The starting design was a 92-residue minibinder that laid its fourth helix and the preceding loop across a group of strands on an archaeal ADP-ribose pyrophosphatase. All structures and changes in binding described here were computed rather than measured.

Target sequence: MEEKSREHVGAYTCVFNSDFSEMLLLWRKKEERDGKVIKGWGNVGGSVEPGETALEACAREAREEIGIDFDPKKLIHIGSKTSPETSLRKWSIYFYAVSMDESSEIKLNDESRGYGWFDRKELPNETLDSKEDILGWWALAEKAFKNGQIHI

Starting binder sequence: SLPEERRRAFIPFAKKLAALMRELSENGAPAAEIHEKITAFLEEEKGAGNAIFSESILRSLRKTPPSDAEPAFDLIRAAAKRVGRKYGVKLN

Backbone model:
């Protein structure tokens, strides 16, 4: 029953407008046990719960955090990263992408104190992930959607 | 030229906006006051011939009113930087 070395799994969704000119970011702010405040602009997402896939977690988190019911089949996997082998904490993070009509109503829960649609050239100063990572995910999402939109 | 003329007009607009944001930040203004005072400034500037700058920023503010001051400033800053880039002015 003890879960001391259990891998922590996160799932996040890069949410874009229809032409991928803007990404939705949420302002997150929480106080850690040591009194340190973690704050910044981040993607929709969170921990994968027991019994769900990373994809299912992305859909659930979007409903909880921004009030949007994405069809899980429209969420496209764009990448993942895992803890270094030397890390004391084992973790994996899965990244998905989706587009939506930016005019849709965003309904924040209490985990976020604001949201915004940001142009890739005008990302905010304080982001939870590096701007290099965010721009990398942007490029991967654009590529994935172009490839995934070809139907016969 | 009109593009250079608009660039030169943007600079004093941006300086006034930055000064107001600095005042609000230094006074610890809550998000609601930031939204109210920045909106009022942008509406006044719209009527004073700076509509090409202020309307884009106003549109951003009306869509996404945050509940905390930090994200409120970040949204205004991002919108202003977008306008600056359009007219060849880099803001920090």

Along that helix, the binder's Glu70, Pro71, Asp74, Leu75 and Ala78 covered an aromatic patch formed by the target's Trp27, Trp41 and Phe118. In the loop, Ser67 made a backbone hydrogen bond with target Arg113. Salt bridges linked binder Lys63 to target Glu102, binder Glu70 to target Lys39, binder Arg82 to target Glu22, and binder Arg85 to target Asp119 and Glu122.

The first mutant, p.Asp74Leu, was predicted to bind far less tightly than the starting design, which remained the running best. The aspartate had hydrogen-bonded to target Trp41 and rested against both that ring and target Pro124. Leucine is similar in shape but cannot make the bond, a plausible cause of the loss, although the mutant could not be placed reliably on the target.

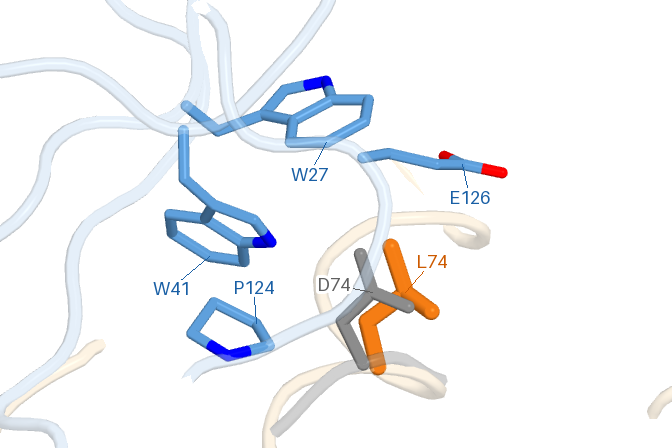
The p.Asp74Leu site, with the old side chain in gray, the new one in orange, and target Trp27, Trp41, Pro124 and Glu126 in blue. Dashes in these pictures mark polar contacts in a single prediction; some don't hold up in repeat predictions, and the text doesn't count them.

Where p.Asp74Ile was made, predicted affinity slipped, and aspartate was kept. No dependable arrangement of the complex emerged. Isoleucine also lacks a hydrogen-bond acceptor in its side chain, suggesting that hydrophobic surface alone was a poor substitute beside target Trp41.

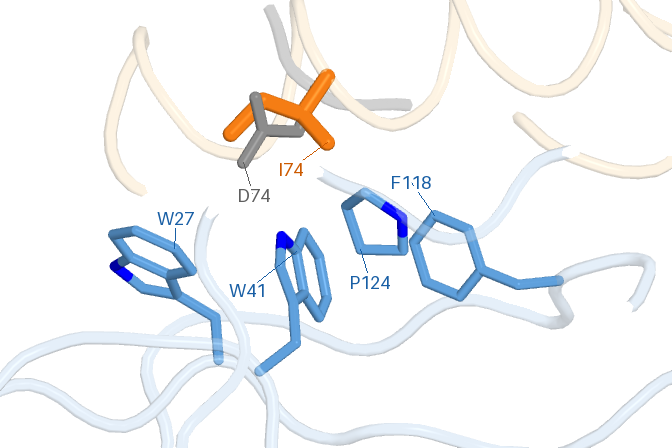
The p.Asp74Ile site with target Trp27, Trp41, Phe118 and Pro124.

The replacement p.Pro66Ala was computed to favor complex formation and gave a new running best. Both proline and alanine only grazed target Arg113 and Gly114. Elsewhere, binder Asp68 gained a salt bridge with target Lys29, while binder Asp74, Leu75 and Arg85 each lost some packing. Removing the proline ring may have let the loop settle differently, but the contacts gave no clear explanation.

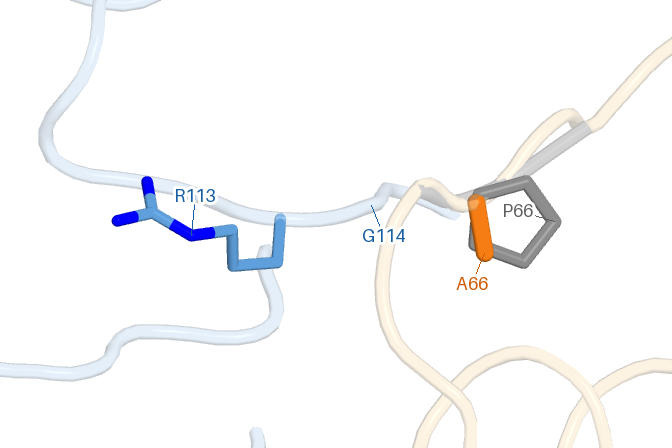
The p.Pro66Ala site with target Arg113 and Gly114.

Carrying p.Thr64Ser as well, the binder was expected to attach more firmly, and this mutant became the running best. Threonine had brushed target Tyr115 and Gly116, and serine added only a light touch on target Trp117. Next door, however, binder Pro65 gained a backbone hydrogen bond with target Tyr115, while binder Leu75 and Arg85 regained their packing on target Phe118 and Lys121, respectively. Shedding a methyl group perhaps helped the loop align with the strand.

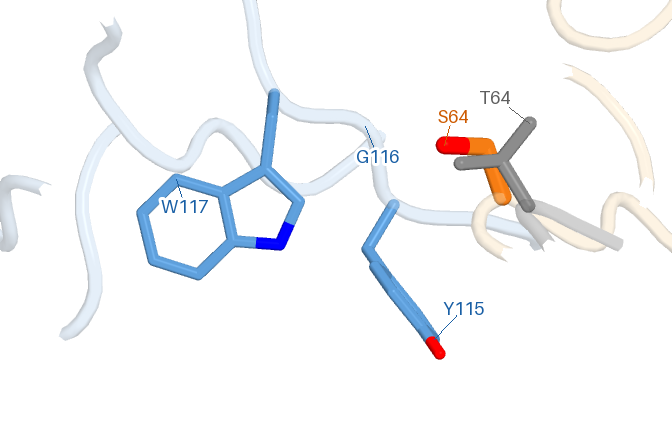
The p.Thr64Ser site with target Tyr115, Gly116 and Trp117.

With p.Ser64His in place, the modelled binder fell far short of the running best, so serine stayed. There was no trustworthy structure to inspect. Serine had skimmed the target strand from Tyr115 to Trp117, and an imidazole ring may have been too bulky for that space.

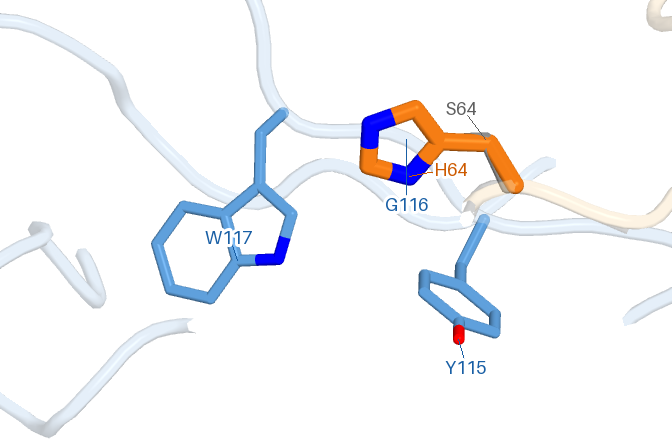
The p.Ser64His site with target Tyr115, Gly116 and Trp117.

The predicted outcome of p.Ala78Arg was a large loss of binding, and the replacement was dropped. Alanine's methyl group had sat against target Phe118. The mutant's position was uncertain, but a long, charged side chain probably could not fit where the helix passed so close to an aromatic ring.

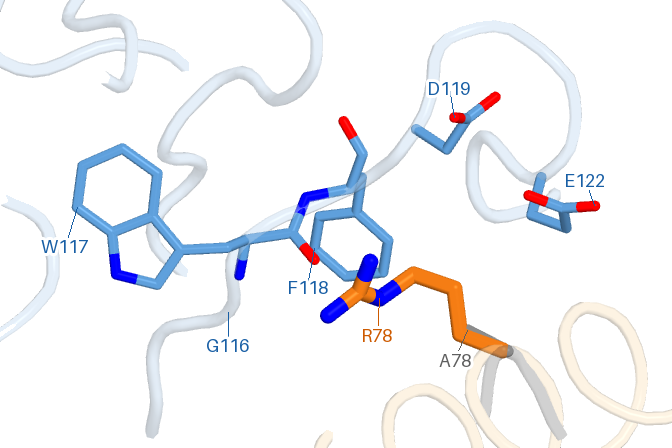
The p.Ala78Arg mutant laid onto the earlier design's pose, with target Gly116, Trp117, Phe118, Asp119 and Glu122.

The p.Leu75Asp mutant was computed to bind much less tightly than the running best and was set aside. Leucine had spanned target Trp41 and Phe118, whereas the mutant found no well-defined seat. Aspartate would remove that hydrophobic packing and bring a charge against the rings, at a likely cost in lost hydration.

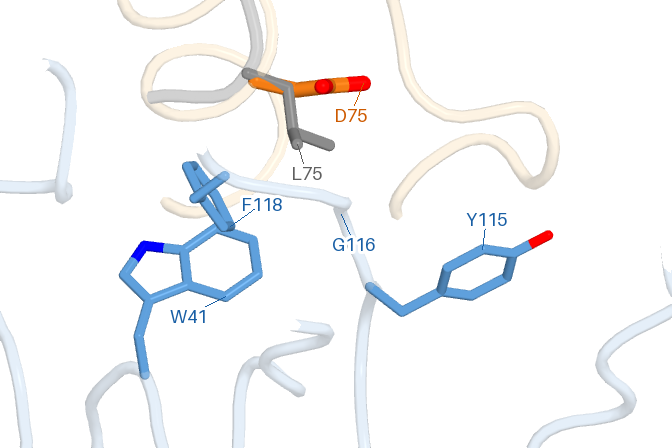
The p.Leu75Asp mutant laid onto the earlier design's pose, with target Trp41, Tyr115, Gly116 and Phe118.

Where p.Pro71Leu was made, modelled affinity fell steeply, and proline was retained. Its ring had nestled against target Trp27 and Trp41, a common pairing because proline packs well on aromatic faces. Leucine's contacts could not be assigned with confidence, but the result suggested that compact shape mattered here beyond hydrophobicity.

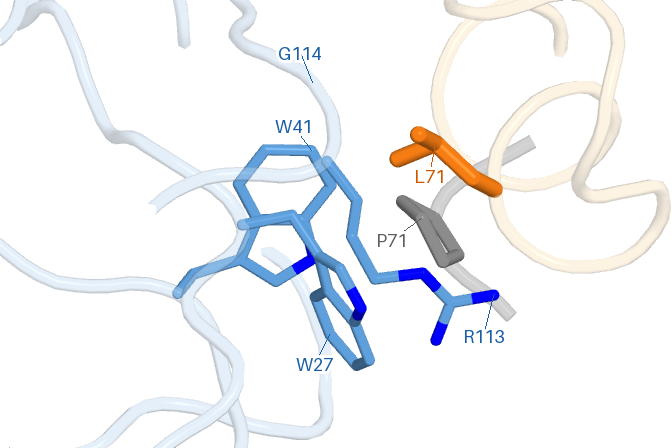
The p.Pro71Leu site with target Trp27, Trp41, Arg113 and Gly114.

According to the prediction, p.Ser64Glu disfavored complex formation, and it was not kept. Glutamate engaged the target more than serine had, packing against Gly116 and hydrogen-bonding to the backbone of Trp117. Yet binder Pro65 lost its backbone bond with target Tyr115, and binder Arg85 came away from target Lys121. Taken with threonine and histidine, this suggested that a small residue at position 64 best allowed the neighboring backbone to pair.

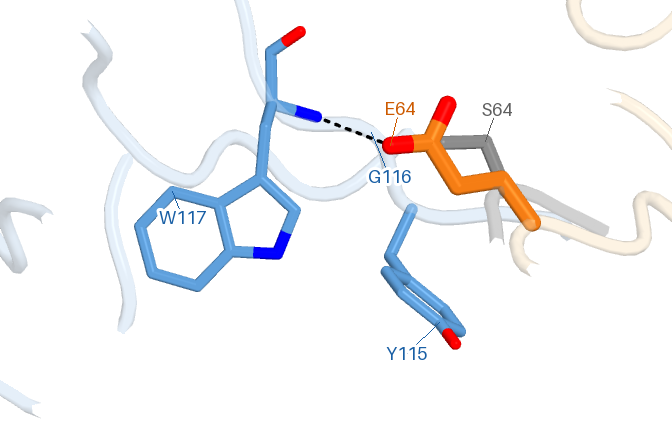
The p.Ser64Glu site with target Tyr115, Gly116 and Trp117.

Carrying p.Glu70Asp, the binder was expected to attach far less firmly, and the running best stood. Aspartate preserved the salt bridge with target Lys39 and the contact with target Trp27, and it no longer lay near the like charge of target Glu126. It did lose glutamate's packing against Lys39. The extra methylene may have provided a needed reach, though so modest a change in contacts hardly accounted for the size of the loss.

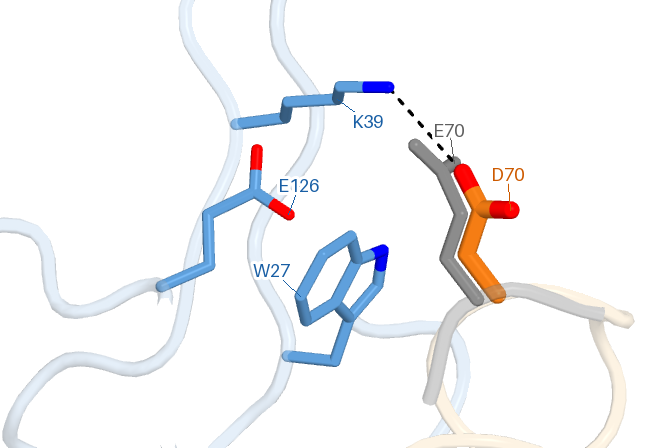
The p.Glu70Asp site with target Trp27, Lys39 and Glu126.

With p.Ala66Leu in place, the binder was predicted to underperform the running best by a wide margin, so alanine remained. Its faint contact with target Arg113 and Gly114 gave way to a leucine with no consistent partner. Binder Pro65 also lost its backbone bond with target Tyr115, and binder Arg85 its packing on target Glu122. The larger side chain may have disturbed the loop while offering nothing in return.

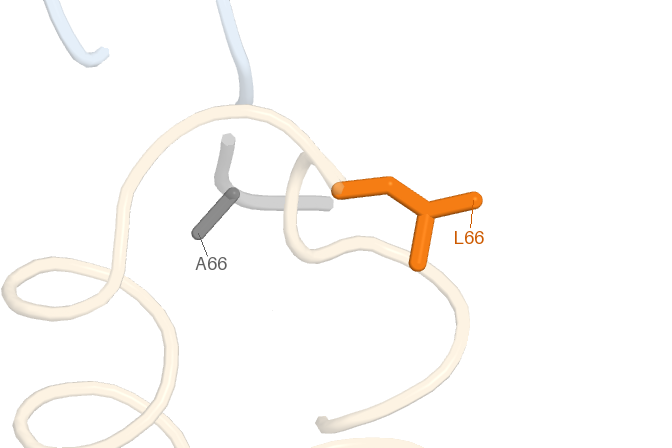
The p.Ala66Leu site, with the old binder laid onto the new pose and no target residue near enough to draw.

The computed outcome of p.Lys81Val was a large loss of binding, and lysine was kept. It had made only glancing contact with target Glu122, and valine made no lasting contact at all. Nevertheless, the binder shifted: its Asp74 picked up target Trp27 and Asn125, its Asp68 lost the salt bridge with target Lys29, and its Glu70 stopped packing on target Lys39. Removing a positive charge near acidic target residues may have contributed, as may valine's poor fit to helices.

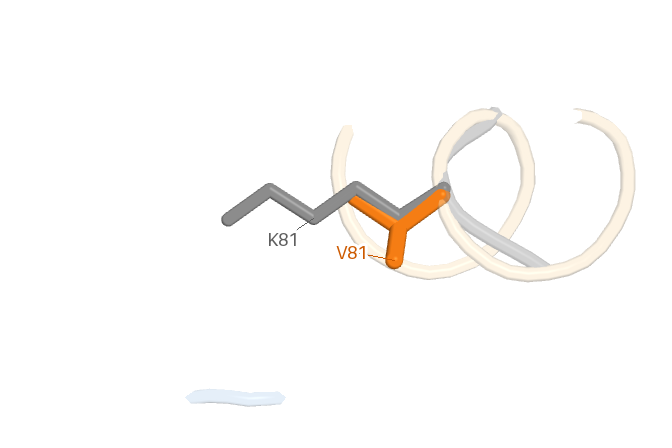
The p.Lys81Val site, with the old binder laid onto the new pose and no target residue within drawing range.

The p.Arg82Ala mutant was predicted to bind far less tightly than the running best and went no further. The salt bridge with target Glu22 disappeared, leaving alanine just within reach of target Glu122. The binder moved, bringing its Ser54 and Ile57 onto that glutamate and breaking the loop's backbone bonds with target Arg113 and Tyr115. The arginine therefore seemed to help hold the whole interface in register.

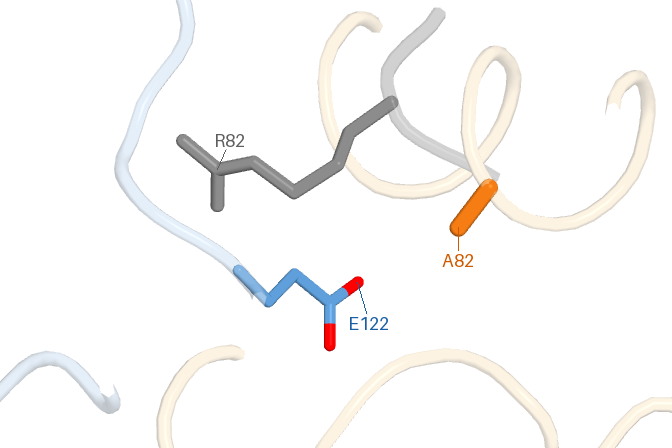
The p.Arg82Ala site with target Glu122, the old binder laid onto the new pose.

Where p.Asp74Tyr was made, computed affinity dropped sharply, and aspartate again stayed. No convincing complex was obtained. Tyrosine can form hydrogen bonds, but its hydroxyl lies at the far end of a large ring. Together with leucine and isoleucine, it pointed to a need for a short polar side chain beside target Trp41 and Pro124.

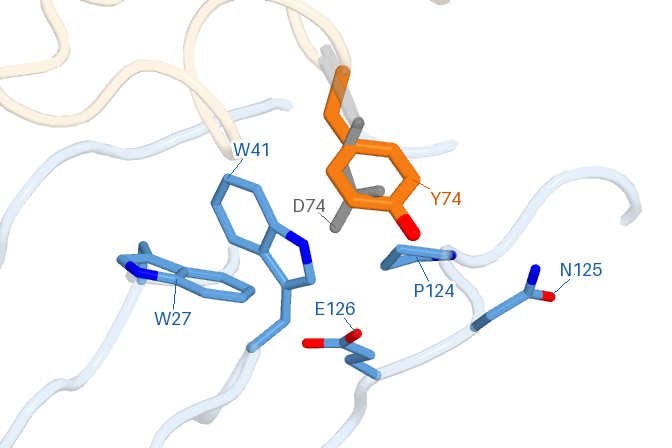
The p.Asp74Tyr site with target Trp27, Trp41, Pro124, Asn125 and Glu126.

In the prediction, p.Leu75Phe strongly disfavored complex formation, and it was discarded. Leucine had fitted against target Trp41 and Phe118, while the mutant's placement remained unresolved. Since both aspartate and phenylalanine fared poorly, the site apparently selected for size and shape as well as nonpolar character.

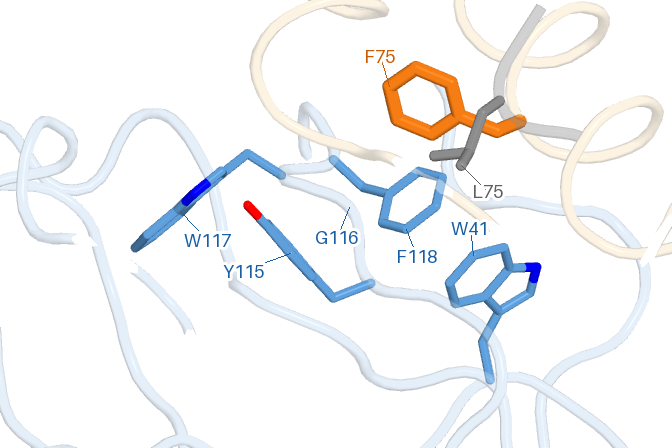
The p.Leu75Phe site with target Trp41, Tyr115, Gly116, Trp117 and Phe118.

Carrying p.Glu70Leu, the binder was expected to attach much less firmly, leaving the running best unchanged. No reliable binding geometry was found. Leucine might imitate glutamate's packing against target Trp27, but it could not form the salt bridge with target Lys39. Alongside the aspartate result, this implied that position 70 needed both charge and length.

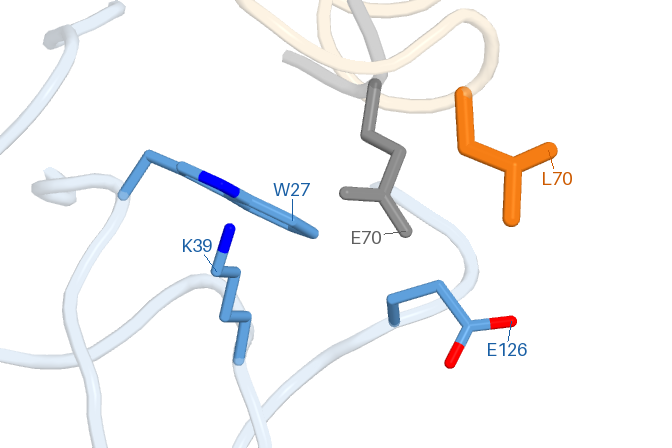
The p.Glu70Leu site with target Trp27, Lys39 and Glu126.

With p.Pro65Ser in place, the binder was predicted to outbind the running best by a wide margin, and the replacement was kept. Serine, like proline, rested on target Tyr115 and shared a backbone hydrogen bond with it, so the contacts did not explain the gain. Serine has a backbone NH and more conformational freedom, which may have let the loop meet the strand with less strain.

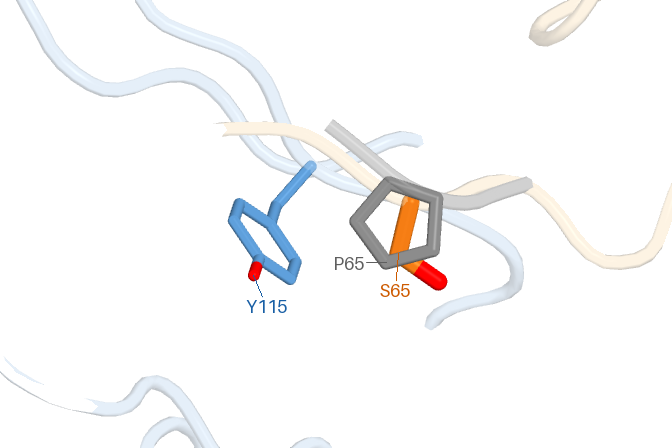
The p.Pro65Ser site with target Tyr115.

The best design overall was thus p.Thr64Ser + p.Pro65Ser + p.Pro66Ala, which had a confidently modelled interface and was predicted to bind far better than the start.

Final binder sequence: SLPEERRRAFIPFAKKLAALMRELSENGAPAAEIHEKITAFLEEEKGAGNAIFSESILRSLRKSSASDAEPAFDLIRAAAKRVGRKYGVKLN

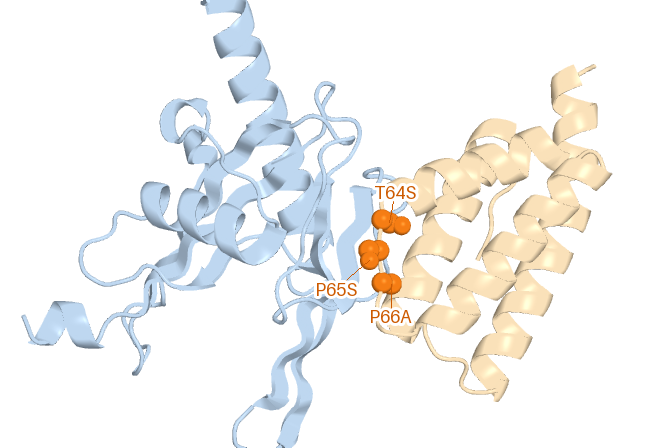
The whole final complex, with the target in pale blue, the binder in pale orange, and the side chains that differ from the start as orange spheres.

For this target, the predictions favored a helix closely fitted to the aromatic patch: compact Pro71 on target Trp27 and Trp41, short Asp74 hydrogen-bonded to target Trp41, aliphatic Leu75 across target Trp41 and Phe118, and small Ala78 against target Phe118. Around that core they favored complementary charges, with binder Glu70 reaching target Lys39, binder Lys81 beside target Glu122, and binder Arg82 paired with target Glu22. The binder's Lys63, Asp68 and Arg85 also formed salt bridges in the final model, but were never varied.

In the binder's loop, the predictions favored small residues at positions 64 to 66, with the backbones of Ser65 and Ser67 bonded to target Tyr115 and Arg113, respectively. They disfavored proline at 65 or 66, bulk at 64 or 66, larger side chains over the aromatic patch, charge at 75 or 78, a shorter acid at 70, and loss of the charged side chain at 70, 74, 81 or 82.